# Side chain replacements in a minibinder against a bacterial periplasmic protein

A lysine stands near the tip of our target's first helix, a positive charge just ahead of a greasy run of leucines and alanines. The target is a bacterial periplasmic protein, and the site extends from this helix across neighbouring strands and loops.

Here is the target: MSKIFALIALLTALVFAKEPNFDPSSVHIFELKKDEWARVFITEKRTQRVETFDFRWTLFDSTNITVQSFFRRYPRQMVFSLRQGQNTYMQRVLPDFTMPPNESVSLYISFIDFKDKKAHFRVALLDESKRVDVGFRDPDEAK

And here is our starting design, a two-helix minibinder of 64 residues: GPSPAEVEDIIRFLMGMFMEPLRRFLASPPDDDEQDARDLSEMYRIGRMLLYYMRLRARQRAQQ

Computed backbone of the complex, before any changes:
């Protein structure tokens, strides 16, 4: 099938879509100095298993920021830009479930600003089936 | 409910989220139908949220 026809079908389906179940409280902004770790806690409600997604940035050259992340012991290096929609990375944290059907759970990380030697990242959890609880830990700040 | 400023921020963020599956879908080879279906499904899920907040923004602007 042509990709254009698939996108038209998608747009048509969106016009008739039912209202989504999205929780704005699942969004957090991290302001990170170089090499500071942000941590996202993901607790699956069914199992009570806790997973963490950790990330830090290591280099910024005025355009691109290099990010190191860890999820389930898998390291990843990513490069984000503030330009041309290259500012967002998706990490799937739970797959689709087929019995009973449940939507996957995904974590989105966006590089949104750099100022005062801090990189600003907006992190959101997409979890329409309410399969997880999410928590955020900022790097070492006085309490 | 969320403020107009919060709604604008959410819309901008959702647009960024939508670009990932869209980019993969447009760049994918013709013989990867399974991945294309997953990217379309992801675009659908994000698109529902994006439309919800765009409609909310329109309602908020009408009340001002």
């Amino acid at each position: 099938m042509s990709k254009i026809f698939a996108l038209i079908a998608l747009l048509t389906a969106l016009v008739f879509a039912k209202e989504p179940n999205f929780d704005p409280s699942s969004v957090h902004i991290f302001e990170l100095k170089k090499d500071e770790w942000a941590r996202v806690f993901i607790t699956e409600k069914r199992t009570q298993r806790v997973e963490t997604f950790d990330f830090r940035w290591t280099l910024f050259d005025s355009t691109n920021i290099t990010v190191q992340s860890f999820f389930r012991r898998y390291p990843r290096q990513m490069v984000f830009s503030l330009r041309q929609g290259q500012n967002t990375y998706m990490q799937r944290v739970l797959p689709d479930f087929t019995m009973p059907p449940n939507e996957s759970v995904s974590l989105y990380i966006s590089f949104i600003d750099f100022k005062d030697k801090k990189a600003h990242f907006r992190v959101a959890l997409l979890d329409e089936s309410k399969r997880v609880d999410v928590g955020f830990r900022d790097p070492d700040e006085a309490k | 409910g969320p403020s107009p400023a919060e709604v604008e921020d959410i819309i901008r963020f959702l647009m960024g989220m939508f670009m990932e599956p869209l980019r993969r879908f447009l760049a994918s080879p013709p013989d990867d139908d399974e991945q294309d279906a997953r990217d379309l499904s992801e675009m659908y899920r994000i698109g529902r949220m994006l439309l919800y907040y765009m409609r909310l923004r329109a309602r908020q602007r009408a009340q001002q």

Every structure and binding effect we discuss is computed, and none is measured. A script chooses the replacements, and each variant is built on, and compared with, the current lead, meaning the best design so far.

## Leu51Val

We begin on the binder's second helix, where Leu51 rests against the target's Leu14. With valine there, predicted binding is essentially unchanged. The shorter side chain only grazes Leu14, which suggests that this contact contributes little. We keep the starting design.

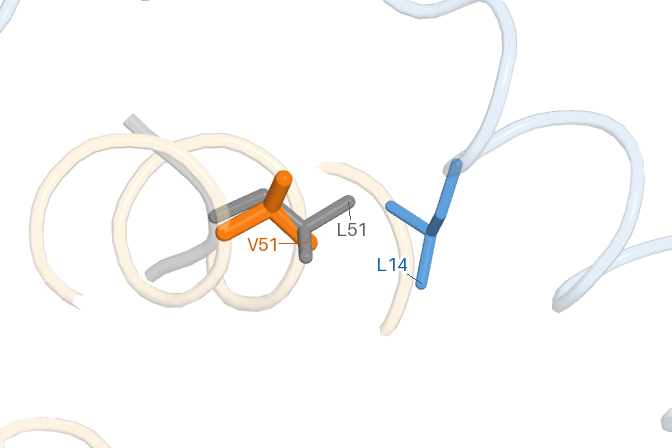
Leu51Val beside target Leu14, with the old side chain in gray, the new one in orange and the target in blue. Each close-up shows one of several predicted models, with close polar atoms joined by dashes; the text follows the consensus of the predictions, so the two can differ.

## Arg38Tyr/Leu40Gln/Tyr44Glu/Arg48Trp

On the same helix, Arg38 has no steady partner, while Leu40 touches target Ala6. Tyr44 lies along target Leu10, Ala13, Leu14 and Ala17, and Arg48 meets target Ala17 and Pro20 and forms a salt bridge with Glu128.

This variant is predicted to bind far worse and cannot be placed reliably on the target. Lost hydrophobic contact and the lost charge pair are both plausible causes.

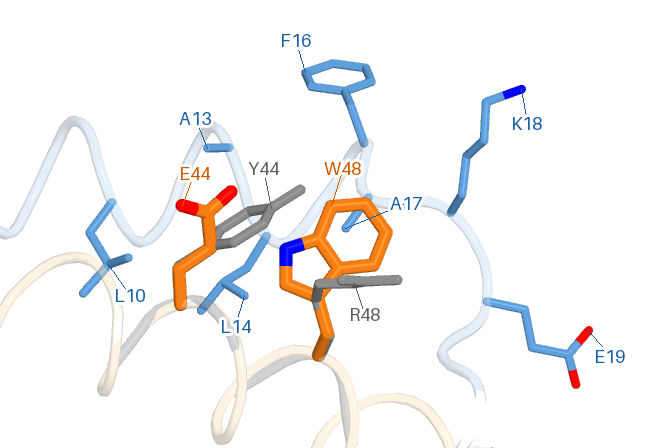
Arg48Trp/Tyr44Glu overlaid on the earlier pose, near target Leu10, Leu14, Ala17 and Glu19.

## Tyr44Glu

Now take Tyr44Glu alone, removing the ring that lies along the target's helix. Predicted binding is about the same, and the current lead stays. Glutamate retains only the contact with target Leu10, while binder Arg45 picks up target Glu103. So this replacement by itself does not explain the previous result.

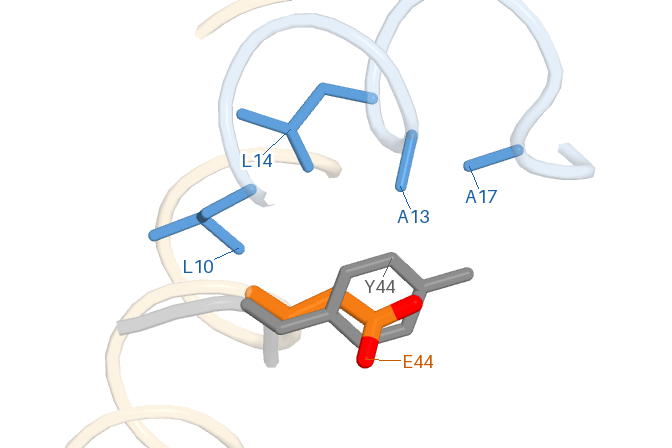
Tyr44Glu against target Leu10, Ala13, Leu14 and Ala17.

## Ala27Glu

At the end of the binder's first helix, Ala27 just brushes target Lys3. Glutamate leaves predicted binding effectively unchanged and is not kept. It finds no lasting partner, a reminder that nearby opposite charges do not guarantee a salt bridge.

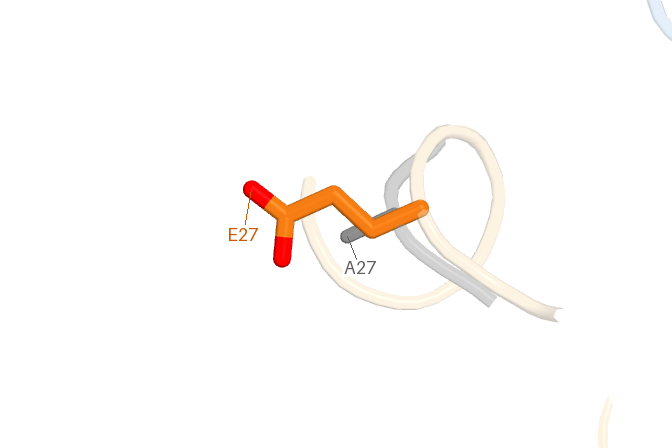
Ala27Glu, with no target residue close enough to draw.

## Phe13Ser

Phe13, midway along the binder's first helix, leans on target Arg122 and Ala124. With a small, polar serine instead, the design is predicted to bind better and becomes the current lead.

The binder shifts, and Ser13 sits against target Thr88, hydrogen bonding to the backbone of Asn87 and Thr88. Removing the ring probably lets the helix settle where a hydroxyl can reach exposed backbone.

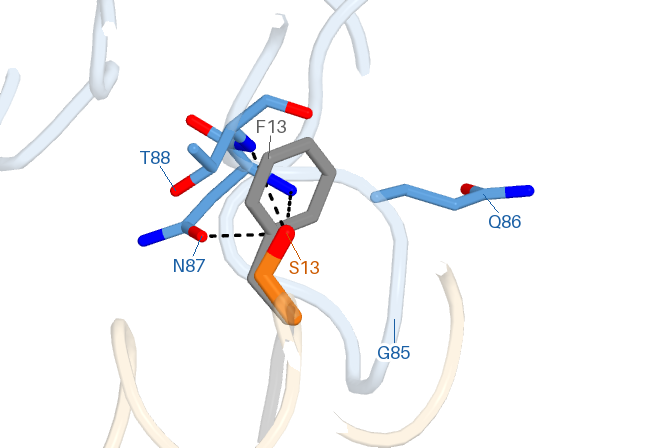
Phe13Ser, with the old binder overlaid on the new pose, beside target Gly85, Gln86, Asn87 and Thr88.

## Pro2Phe/Ser13Phe/Arg45Ser/Tyr52Arg

Here Ser13 reverts, along with changes to Pro2, which touches target Arg122, and Tyr52, which touches target Pro20 and Phe22. Binder Arg45, also replaced, pairs with target Asp96 and bonds to the Pro101 backbone, but sits near the like charge of Arg92.

Predicted binding is reduced. The pose shifts again, returning Phe13 to target Arg122 and Ala124. Phe2 finds target Pro24, Ser45 bonds to target Glu128, and Arg52 meets target Glu19 and Pro20. Losing Ser13's bonds may contribute, as may binder Arg38 approaching target Arg92.

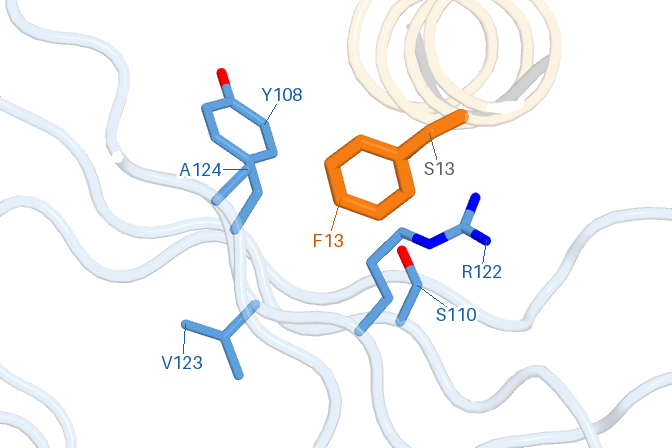
Ser13Phe, with the old binder overlaid on the new pose, near target Ser110, Arg122 and Ala124.

## Met43Tyr

Met43, on the binder's second helix, nestles against target Leu7 and Leu10. The tyrosine variant is predicted to bind far worse, and no dependable pose emerges. A flexible methionine can mould itself around leucines, where a rigid ring with a polar tip probably cannot.

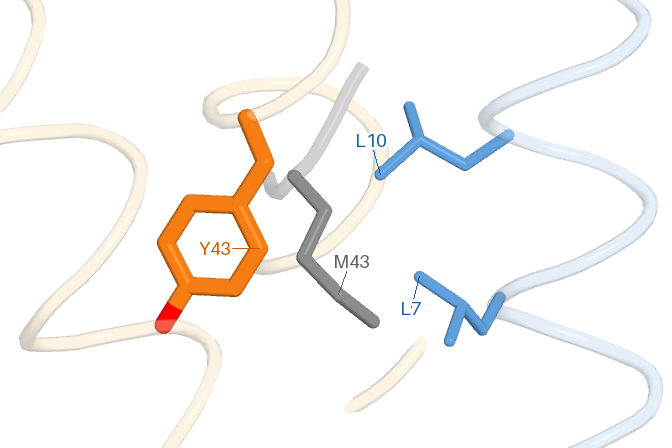
Met43Tyr beside target Leu7 and Leu10.

## Glu6Asp/Ser28Glu/Leu40Ser/Leu51Ser

Binder Glu6 touches target Ile112 and pairs with Arg122, while Ser28, in the binder's loop, hydrogen bonds to target Lys3. Leu40 and Leu51 contact target Ala6 and Leu14, respectively.

Replacing all four greatly reduces predicted binding and leaves the pose uncertain. Aspartate may fall short of the arginine, and the serines give up hydrophobic surface, but we cannot separate these effects.

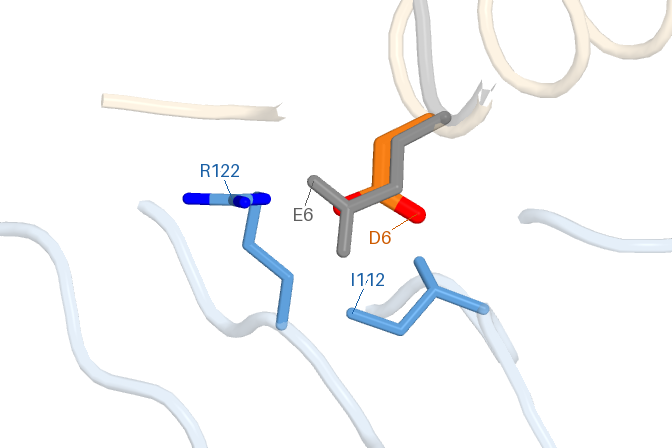
Glu6Asp overlaid on the earlier pose, with target Ile112 and Arg122.

## Glu6Val/Arg12Lys/Phe25Leu/Met43Arg

This set changes Glu6, the partner of target Arg122, and Arg12, which skims target Gln84 and Gly85. It also changes Phe25, against target Lys3, Ala6 and Leu7, and Met43, against target Leu7 and Leu10.

The variant is predicted to bind far worse, with no trustworthy placement. Putting a charge among leucines is a reasonable suspect, though any of the replacements could contribute.

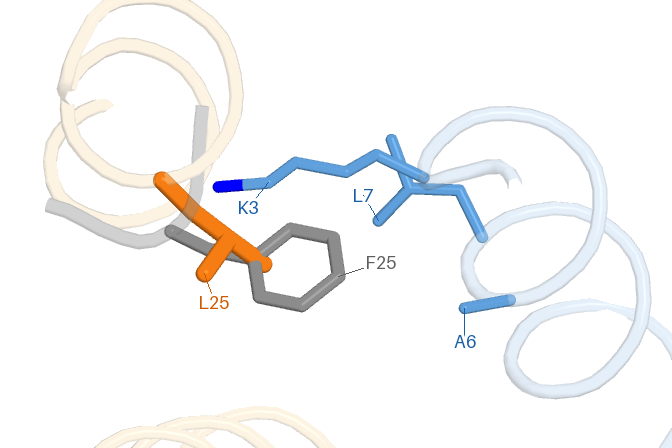
Phe25Leu overlaid on the earlier pose, with target Lys3, Ala6 and Leu7.

## Asp9Glu/Ser13Phe/Arg48Gln/Met49Ile

Binder Asp9 lightly touches target Leu82 and Asn87, close to the backbone that Ser13 holds. On the other helix, Arg48 pairs with target Glu128, and Met49 fits against target Pro20, Phe22 and Tyr108.

Predicted binding is sharply reduced. There is no reliable pose to inspect, but losing both the serine's hydroxyl and the arginine's charge could be costly.

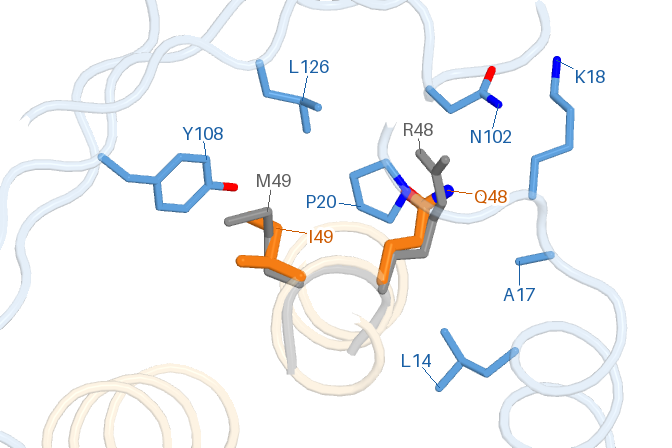
Arg48Gln/Met49Ile overlaid on the earlier pose, near target Ala17, Pro20, Tyr108 and Leu126.

## Ser13Asp/Met17Glu/Phe25Met/Ala27Val

Along the binder's first helix, Ser13 and Met17 both contact target Thr88, while Phe25 and, faintly, Ala27 contact target Lys3. This combination is predicted to bind much worse, and its position is unresolved. One possible cause is the cost of stripping water from the new carboxylates near Thr88.

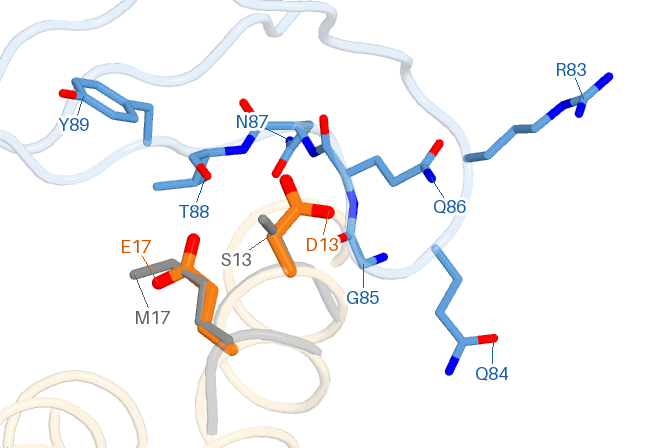
Ser13Asp/Met17Glu overlaid on the earlier pose, along target Arg83 through Tyr89.

## Arg45Glu

Recall that binder Arg45 pairs with target Asp96 and bonds to the Pro101 backbone while lying close to Arg92. When we reverse its charge, predicted binding is improved, and this variant becomes the current lead.

Glu45 forms a salt bridge with target Arg92 and hydrogen bonds to Ser104, Ser106 and Tyr108. Elsewhere, binder Met17 gains target Met90, and binder Ser41 bonds to target Asp96. The likely benefit is that repulsion becomes attraction, with hydroxyls nearby to satisfy the carboxylate.

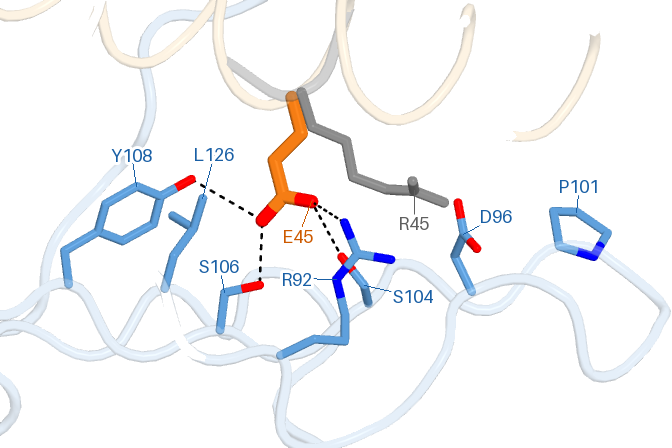
Arg45Glu among target Arg92, Asp96, Ser104, Ser106 and Tyr108.

## Asp9Met

In the current lead, Asp9 bonds to the backbone of target Arg83 and also touches Asn87. With methionine, predicted binding is roughly unchanged, so aspartate stays.

Met9 spreads over target Leu82, Arg83, Gln84 and Asn87. That added surface may simply offset the lost hydrogen bond, amid other gains and losses across the interface.

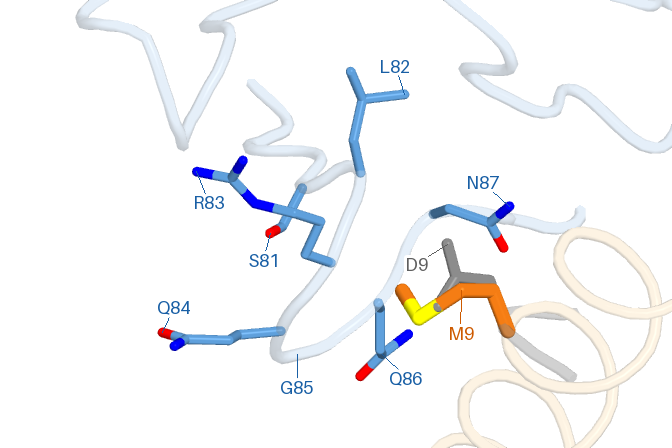
Asp9Met beside the target stretch from Ser81 to Asn87.

## Asp9Met/Ile10Ser/Pro21Ala/Tyr53Phe

The same replacement of Asp9, beside target Arg83, now comes with three others. Binder Ile10 makes only glancing contact with target Asn87, Thr88 and Ser110, and binder Pro21 and Tyr53 have no consistent partners.

This variant is predicted to bind better, and all four replacements pass into the current lead. Met9 touches target Leu82 and Asn87, while the other three make little or no contact. Further away, binder Asp36 pairs with target Lys3, and binder Arg38 and Ser41 bond to target Arg92, although Glu45 loses its bond to target Tyr108. The helices may settle differently, but the contacts do not tell us which replacement is responsible.

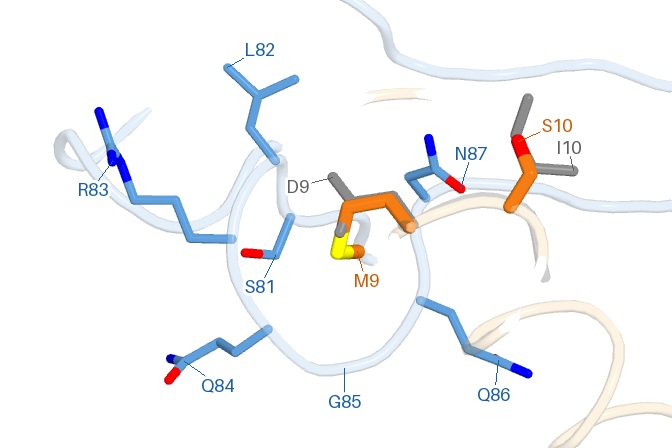
Asp9Met/Ile10Ser beside target Ser81 through Asn87.

## Tyr44Ile

Binder Tyr44 now lies between the target's helix, from Leu10 to Ala17, and its loop residues Met99, Pro100 and Pro101. Isoleucine reduces predicted binding.

Ile44 reaches only target Leu10, and binder Arg38 loses its hold on target Arg92 and Phe97. Glutamate is tolerated here in the starting design, where tyrosine lacks those loop contacts, so the ring may matter more once it spans both surfaces.

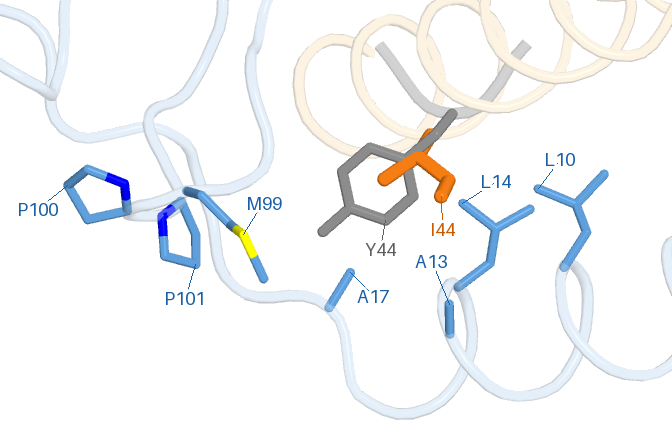
Tyr44Ile with target Leu10, Leu14, Met99, Pro100 and Pro101.

## Arg12Asp

On the binder's first helix, Arg12 hydrogen bonds to the backbone of target Arg83. With aspartate, the design is predicted to bind far worse.

Asp12 scarcely reaches target Gly85, and distant links to target Lys3 and Arg92 disappear. A short carboxylate cannot donate a hydrogen bond to a backbone carbonyl, and losing that tether may loosen the whole arrangement.

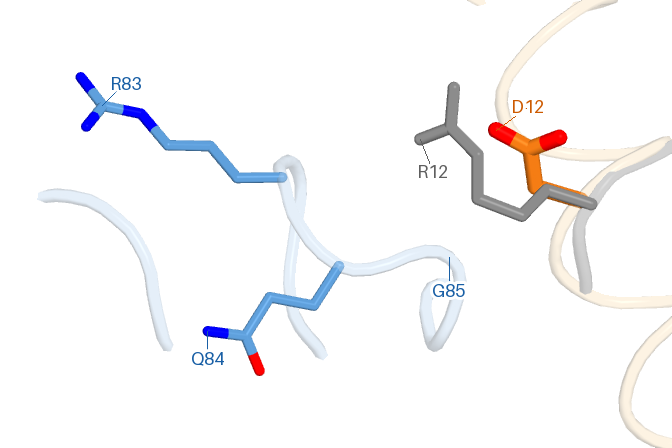
Arg12Asp near target Arg83, Gln84 and Gly85.

## Arg48Tyr

Binder Arg48 lies across target Ala17 and Pro20, bonds to the backbone of Lys18 and Glu19, and pairs with Glu128. Predicted binding is greatly reduced with tyrosine.

The ring still makes plenty of contact, including hydrogen bonds to target Glu128 and the Lys18 backbone. But the salt bridge is gone, as are binder Arg12's and Asp36's links to the target. This spot appears to need arginine's charge and reach.

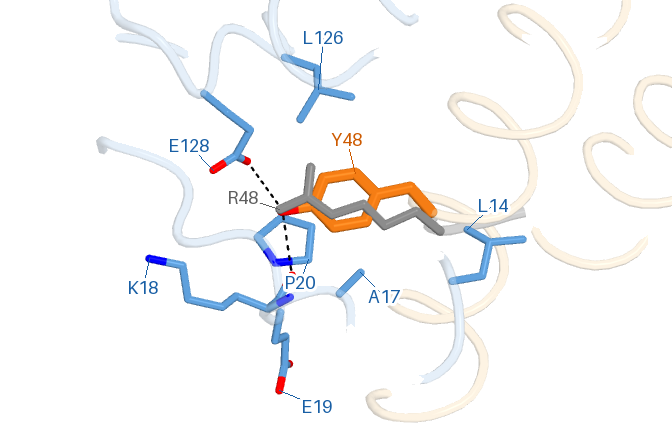
Arg48Tyr among target Ala17, Lys18, Pro20, Leu126 and Glu128.

## Pro4Asp/Ser13Phe/Glu45Met/Arg48Leu

Binder Pro4 has no stable contact, Ser13 bonds to the backbone of target Asn87, and Glu45 and Arg48 pair with target Arg92 and Glu128, respectively. The variant is predicted to bind far worse and has no convincing pose. Exchanging those polar anchors for hydrophobic groups probably leaves their partners unsatisfied.

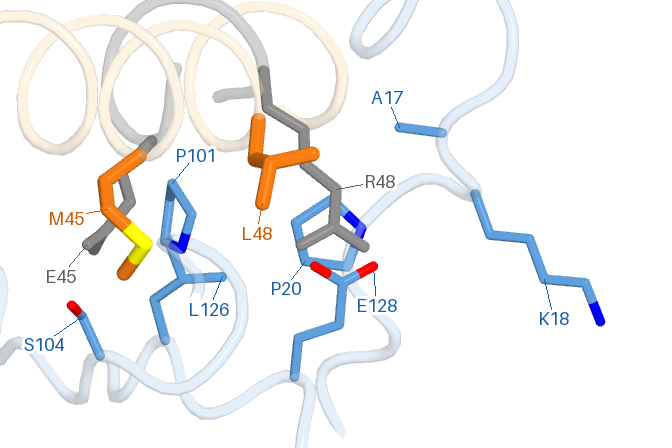
Arg48Leu/Glu45Met overlaid on the earlier pose, near target Pro20, Ser104, Leu126 and Glu128.

## What this target wants from a binder

The best design carries Asp9Met/Ile10Ser/Phe13Ser/Pro21Ala/Arg45Glu/Tyr53Phe. It is predicted to bind far better than the start, with a confidently modelled interface.

Its sequence is: GPSPAEVEMSIRSLMGMFMEALRRFLASPPDDDEQDARDLSEMYEIGRMLLYFMRLRARQRAQQ

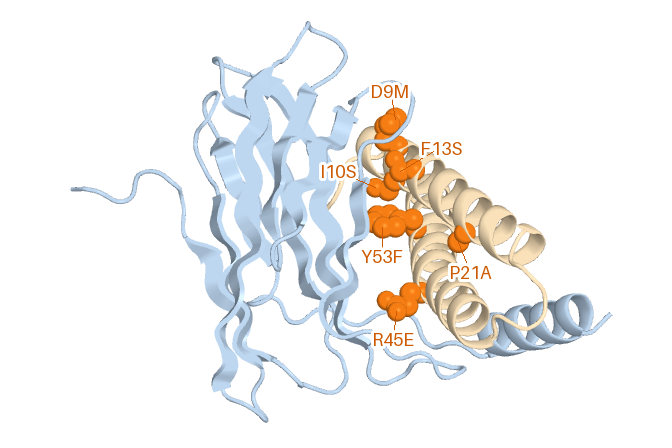
The whole final complex, with the target in pale blue, the binder in pale orange and side chains that differ from the start as orange spheres.

The predictions favor matched charges on the binder's second helix: glutamate at 45, facing target Arg92 and nearby serines, and arginine at 48, facing target Glu128. On the first helix they favor hydrogen bonds to target backbone, from a small serine at 13 and a long arginine at 12.

Against the target's hydrophobic helix, they favor flexible methionine at 43 and, in the final pose, tyrosine at 44. Binder Glu6, Met17, Phe25, Ser28, Leu40 and Met49 also line the interface, though none is tested alone. Positions 9, 27 and 51 tolerate the single replacements tried.

The predictions argue against phenylalanine at 13, aspartate at 12, tyrosine at 43 or 48, and a positive charge at 45. Above all, they favor side chains whose chemistry matches their partners, since plentiful contact alone does not appear to replace a well-placed charge or hydrogen bond.